The starting design was a nanobody (VHH) modelled against YagU, a bacterial membrane protein involved in acid resistance. All structures and binding effects described here were computed, and confirming them would take experiments.

Target sequence: MPSLLLGSLLSGVAVSVATTATLAGMALVEGKRAIQPLNATSHWYHGDPAGHVRRFDAGHTVLGFATHLAASVFWASIFQAMRKIAPRRAPLIDAAGLTAVAAVVDYGVVPERLTPGWEKALSPRAIAVAYAAMAVTLLVTCPRRKER

Starting nanobody: QVQLQESGGGLVQPGGSLRLSCAASGFPFSFYNMYWVRQAPEKGLEWVSTIDTGGTATYYKDSVKGRFTVSRDNAKNTLYLQMNSLKPEDAAQYYCAKRDYFGFPFGPYTPYGLYRGQGTQVTVSS

Numbering runs sequentially along each chain, with no antibody scheme, and residues are the binder's unless assigned to the target.

CDR1 lay along a target loop, with F31 against target P111 and joined backbone to backbone with target E112. N33 hydrogen-bonded to target D48 and E112, and Y59 of CDR2 rested on target P49. In CDR3, R99 formed a salt bridge with target E112 but sat near the like-charged target K120. Y101, F102 and F104 together covered a helical patch comprising target V104, Y107, G108, E119 and P124.

## Design 1: Y59→R

With Y59→R in CDR2, predicted binding was far weaker than for the starting design, which remained the parent. The tyrosine had rested on target P49, a typical pairing of aromatic ring and proline. The variant could not be placed reliably on the target, so no new contacts were available to explain the loss.

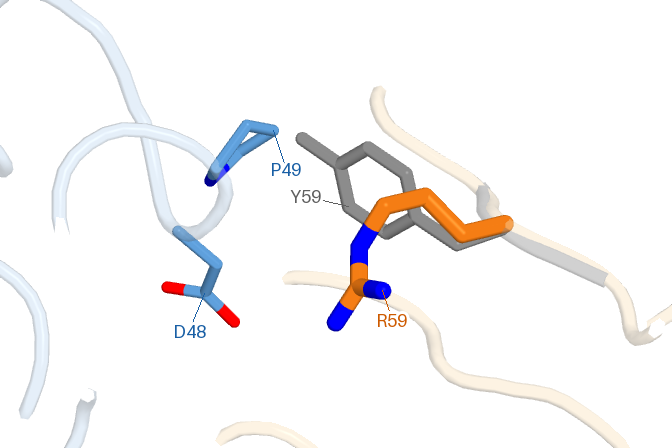
Y59→R is overlaid on the parent's pose, with the old side chain in gray, the new one in orange, and target D48 and P49 in blue. These views use one predicted model apiece and draw its polar contacts as dashes; only those that persist from model to model count as bonds in the text.

## Design 2: P105→I

The CDR3 substitution P105→I scored far below the parent and was dropped. P105 had made no consistent contact with the target, and the variant had no dependable binding pose. Proline restricts the backbone, so its removal may have unsettled this particular loop sequence.

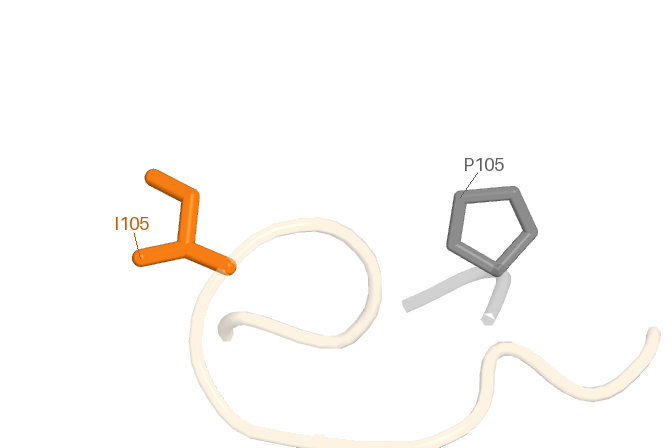
P105→I is overlaid on the parent's pose, with no target residue near enough to draw.

## Design 3: Y35→L

Y35→L, at the end of CDR1, was predicted to impair binding severely, and the parent was kept. The tyrosine had only grazed target D48, E112 and K120, and the leucine variant's position on the target was uncertain. Such marginal contacts did not account for so large a loss.

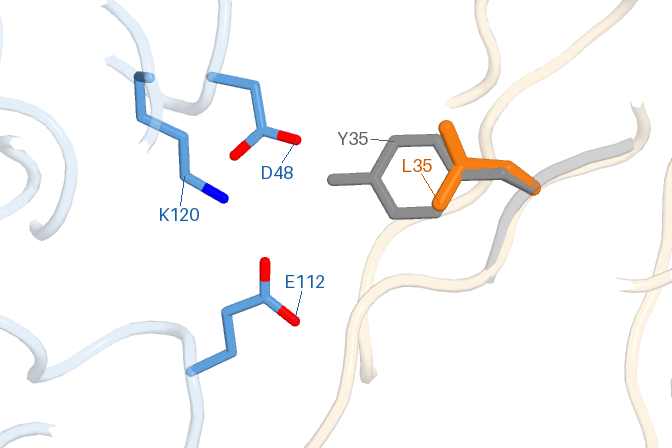
Y35→L is overlaid on the parent's pose beside target D48, E112 and K120.

## Design 4: D100→L and P105→I

Combining D100→L and P105→I in CDR3 gave much higher predicted affinity, and this design became the parent. Neither position held a lasting target contact before or after, but the nanobody shifted. F31 gained packing against target R113 and L114, plus a backbone hydrogen bond with target R113. Y59 left target P49, while R99 moved away from target E119 and the positive charge of target K120.

Only D100→L separated this design from design 2, so it made the difference when I105 was present. Replacing a charged residue with a hydrophobic one may have reshaped CDR3 and let CDR1 seat more fully. Whether it would have helped alone was not tested.

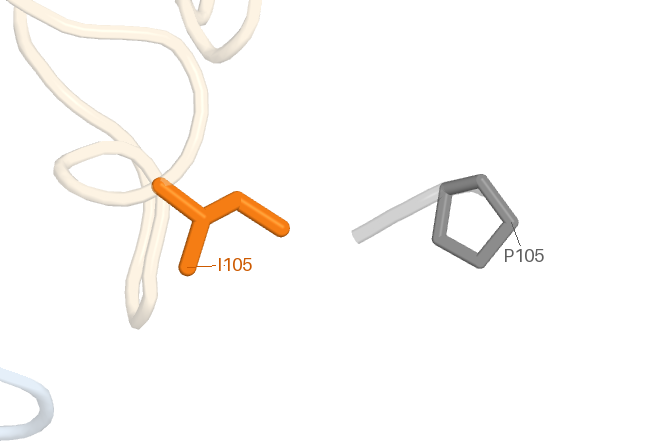
P105→I is shown with the old binder laid onto the new pose and no target residue within drawing range.

## Design 5: Y35→N

The modelled interaction got stronger with Y35→N, which was carried forward. In the shifted pose, Y35 had hydrogen-bonded to target E112. Asparagine made no regular target contact, but T53 in CDR2 gained a hydrogen bond to target R113, suggesting an indirect benefit. Leucine's poor result here could reflect a preference for a polar residue, although it was tried in a different parent.

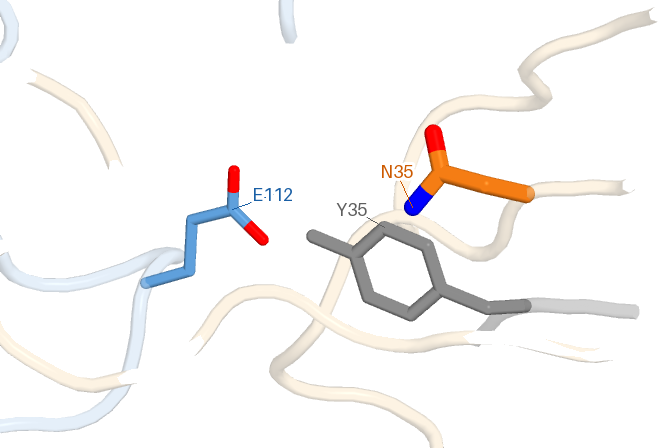
Y35→N is shown beside target E112.

## Design 6: F31→V

F31→V in CDR1 made predicted binding much weaker and was not kept. Valine preserved the backbone hydrogen bonds with target E112 and R113 and still lay against target P111 and R113, but it did not reach target L114. Y101 also lost a hydrogen bond to the backbone of target V109. The phenyl ring probably supplied coverage of the target loop that a short side chain could not.

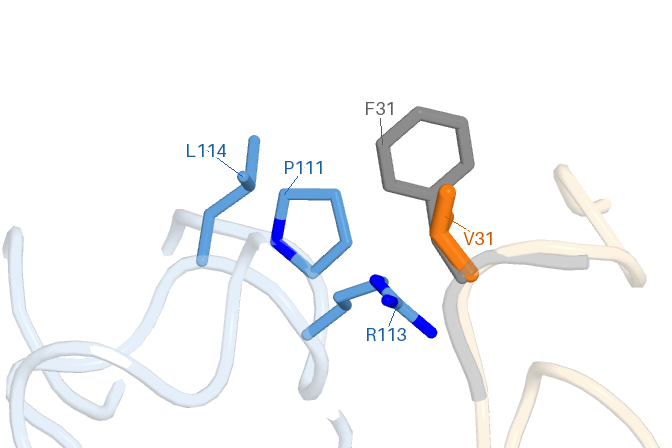
F31→V is shown against target P111, R113 and L114.

## Design 7: F104→Y

Predicted affinity was essentially unchanged by F104→Y in CDR3, so the parent stood. Both rings contacted target Y107, E119, P124 and I127. The site apparently had room for the hydroxyl, which added no new interaction.

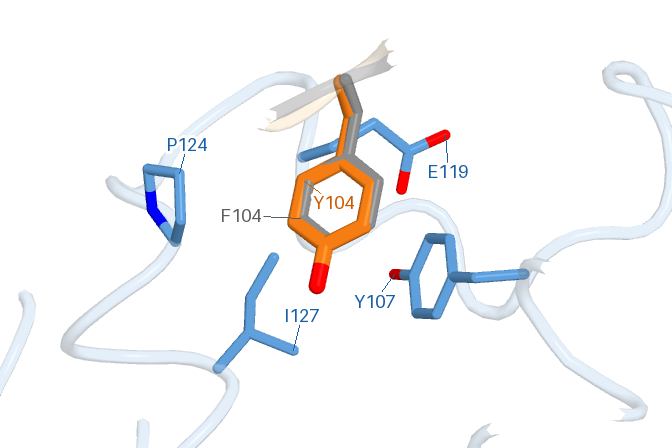
F104→Y is shown among target Y107, E119, P124 and I127.

## Design 8: D52→H

The design carrying D52→H in CDR2 scored far below the parent and was set aside. D52 had sat against target D48 despite their shared negative charge. Histidine kept that contact and replaced the apparent repulsion with a hydrogen bond, but A57 lost its packing against target P49. The bulkier ring may have disturbed the seating of CDR2, outweighing the more attractive local chemistry.

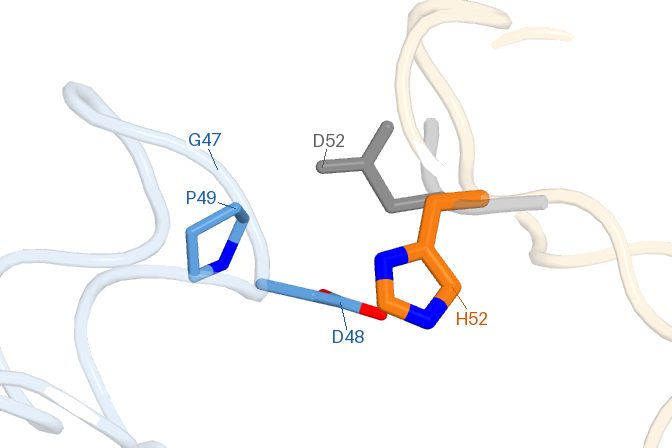
D52→H is shown near target G47, D48 and P49.

## Design 9: Y101→P

Y101→P in CDR3 was predicted to improve binding and entered the parent. Tyrosine had lain against target G108 and V109 and hydrogen-bonded to the latter's backbone. Proline kept only the contact with target G108, so the contacts did not explain the gain. One possibility is that its constrained backbone held the neighbouring F102 and F104 in a shape suited to the target.

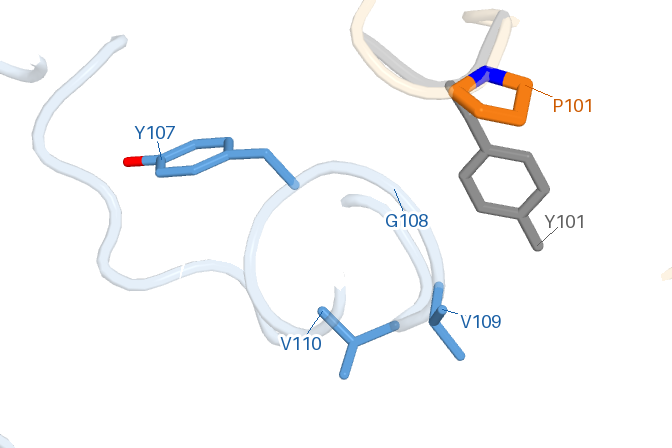
Y101→P is shown alongside target Y107, G108, V109 and V110.

## Design 10: Y32→V

Predicted affinity was lower with Y32→V in CDR1, and tyrosine was retained. Its ring had pressed against target P111 and E112, whereas valine only brushed the latter. The smaller side chain probably left part of this target loop uncovered.

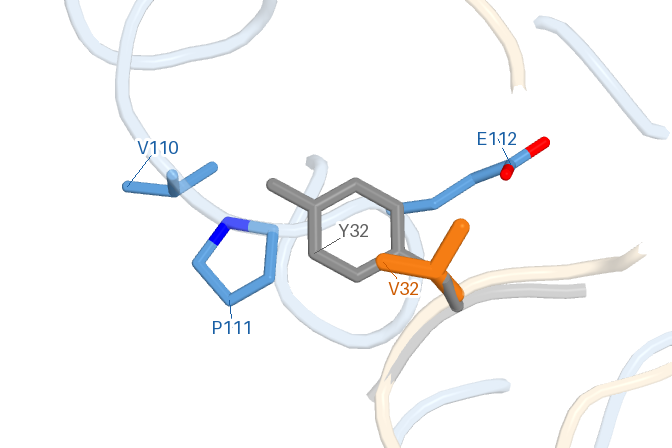
Y32→V is shown next to target V110, P111 and E112.

## Design 11: F31→I

With F31→I, the modelled interaction got much weaker, leaving the parent in place. Isoleucine kept the contact with target P111 and the backbone bond with target R113. It lost the packing against target R113 and L114 and the backbone bond with target E112. A salt bridge from R99 to target E112 and a contact between I105 and target P124 appeared but did not compensate. As with valine, hydrophobicity alone seemed insufficient to replace the ring.

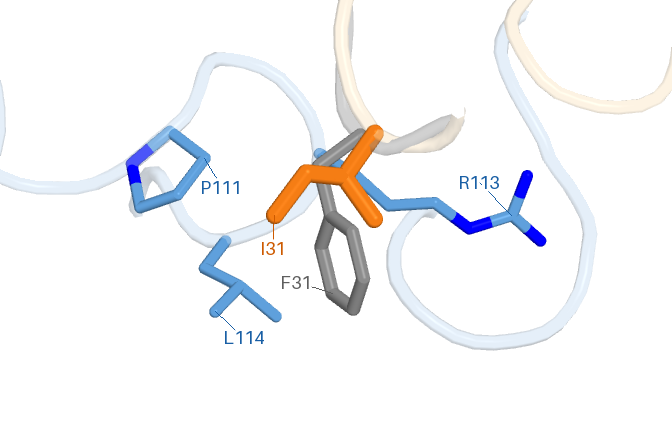
F31→I is shown facing target P111, R113 and L114.

## Design 12: F31→W and F104→L

Together, F31→W and F104→L scored below the parent, and neither was adopted. Tryptophan still covered target P111, R113 and L114 but lost the backbone bond with target E112. Leucine stayed against target Y107 and E119 while losing target P124 and I127. Elsewhere, Y109 gained a hydrogen bond to target D48. Both substituted positions gave something up, so the decline could not be assigned to either alone.

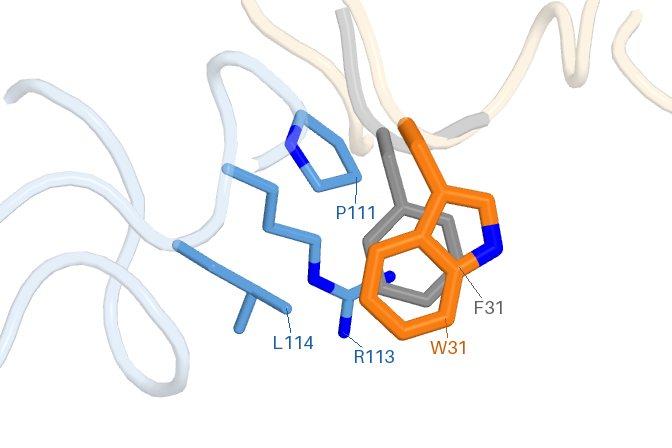
F31→W is shown with target P111, R113 and L114.

## Design 13: N33→Y

N33→Y in CDR1 brought far lower predicted affinity and was discarded. Tyrosine preserved the contacts with target E112 but exchanged the hydrogen bond to target D48 for one to target K120, and the nanobody moved. F102 gained a backbone bond with target G108 and a contact with target V109, and F104 reached target G108. However, Y32 came off target E112, T53 lost its bond to target R113, and A57 left target P49. The large ring seemed to fit only at the expense of CDR1 and CDR2 contacts.

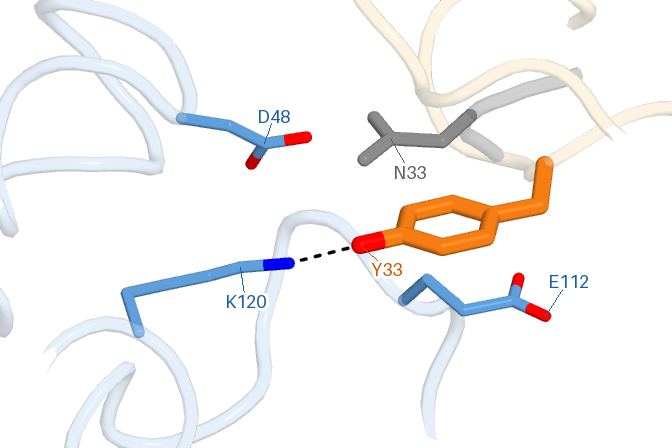
N33→Y is shown among target D48, E112 and K120.

## Design 14: P101→G and F104→S

The CDR3 pair P101→G and F104→S was predicted to impair binding greatly, so the parent was unchanged. Glycine only skimmed target G108 and V109, and serine traded the ring's broad packing for glancing contact with target Y107 and G108. In the altered pose, R99 bonded to the backbone of target G108 and V110, and T53 met target E112. Meanwhile, Y32 left target E112, and the hydrogen bonds from N33 to target D48 and T53 to target R113 disappeared. Added flexibility and lost hydrophobic surface were both plausible causes, but were not tested separately.

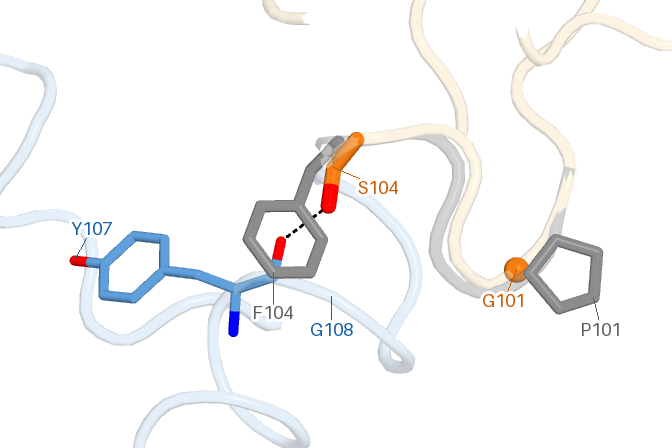
P101→G and F104→S are shown near target Y107 and G108, with the old binder laid onto the new pose.

## Design 15: Y109→H

Y109→H in CDR3 scored about level with the parent and was not taken forward. Tyrosine had made only faint contact with target H52, and histidine had no consistent partner. R99 gained a salt bridge with target E112 and I105 met target P124, without an evident net benefit.

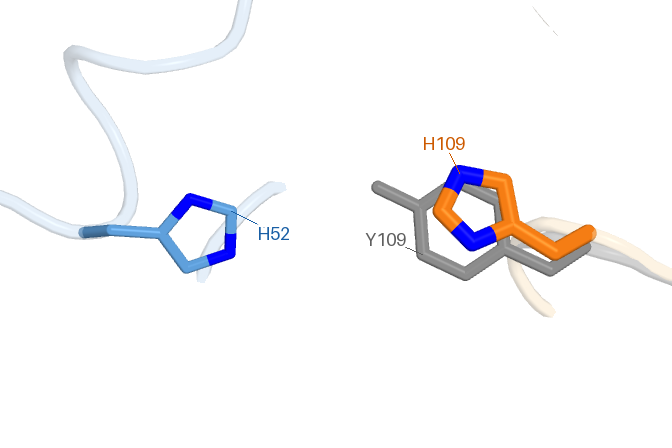
Y109→H is shown near target H52.

## Design 16: Y59→K

Predicted binding hardly changed with Y59→K, and the parent kept tyrosine. Y59 now lay just at the edge of target D48, P49 and H52, and lysine made no persistent contact. Arginine's much poorer result in design 1 may have reflected the starting pose, in which Y59 still rested on target P49, more than any intolerance of positive charge.

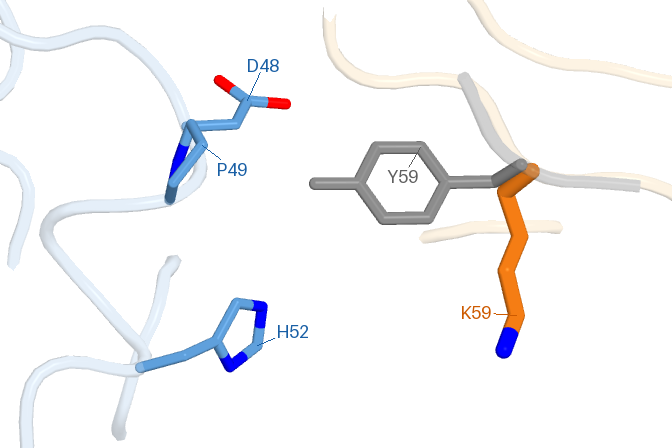
Y59→K is shown beside target D48, P49 and H52.

## Design 17: F31→L and F104→L

The modelled interaction became far weaker with F31→L and F104→L, and the pair was rejected. L31 kept both backbone bonds and the contacts with target P111 and R113 but missed target L114. L104 again lost target P124 and I127. Design 12 differed only in having tryptophan at position 31 and suffered less, supporting a preference for an aromatic ring there.

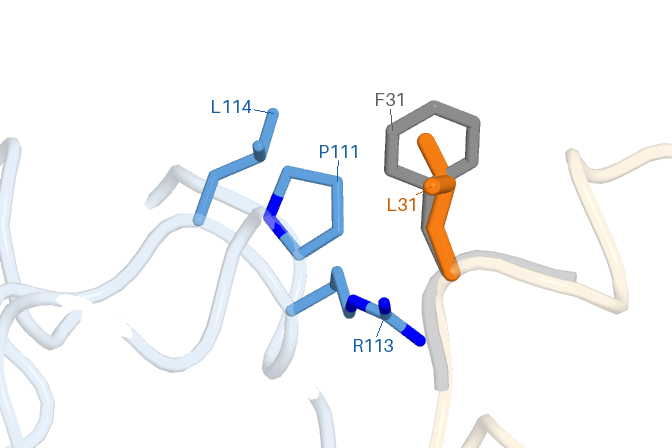
F31→L is shown against target P111, R113 and L114.

## What the predictions favored

The best design overall was design 9, which carried Y35→N, D100→L, Y101→P and P105→I. Its predicted affinity was far higher than the starting design's, and its interface was modelled with confidence.

Final nanobody: QVQLQESGGGLVQPGGSLRLSCAASGFPFSFYNMNWVRQAPEKGLEWVSTIDTGGTATYYKDSVKGRFTVSRDNAKNTLYLQMNSLKPEDAAQYYCAKRLPFGFIFGPYTPYGLYRGQGTQVTVSS

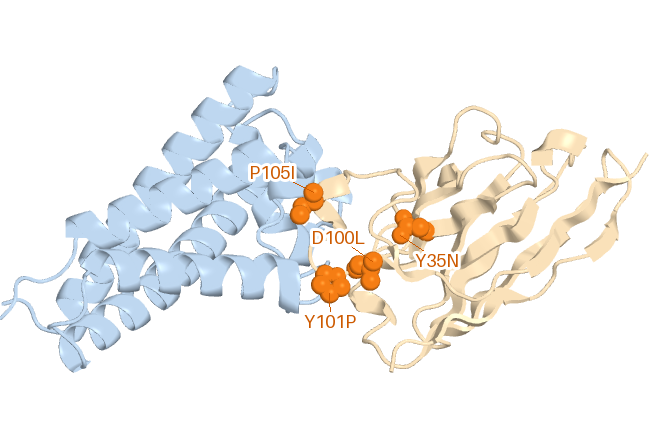
The whole final complex is shown with the target in pale blue, the binder in pale orange, and side chains that differ from the start as orange spheres.

The predictions favored aromatic coverage of the target loop from P111 to L114, supported by backbone hydrogen bonds. Phenylalanine was the best residue tried at binder position 31, with tyrosine preferred beside it at 32. Around target D48 and E112, compact polar residues fared best: N33 bridged the two, and D52 hydrogen-bonded to the backbone of target D48 in the final model. T53 on target R113, A57 on target P49 and R99 on target E112 completed this side, though none was varied.

On the target's helical patch, the favored design placed F102, also never varied, against target V104, Y107 and G108. Position 104 spanned target Y107, E119, P124 and I127 equally well as phenylalanine or tyrosine. The gains came from positions with little or no direct contact, namely N35, P101 and L100 together with I105, which probably helped arrange the contacting residues. Positions 59 and 109 tolerated the substitutions tried in the final pose.

The predictions argued against aliphatic replacements at 31 and 32 and against bulkier rings at 33 and 52, even when these offered a new hydrogen bond. Smaller residues at 104 also looked unfavorable, although they were tried only alongside other substitutions.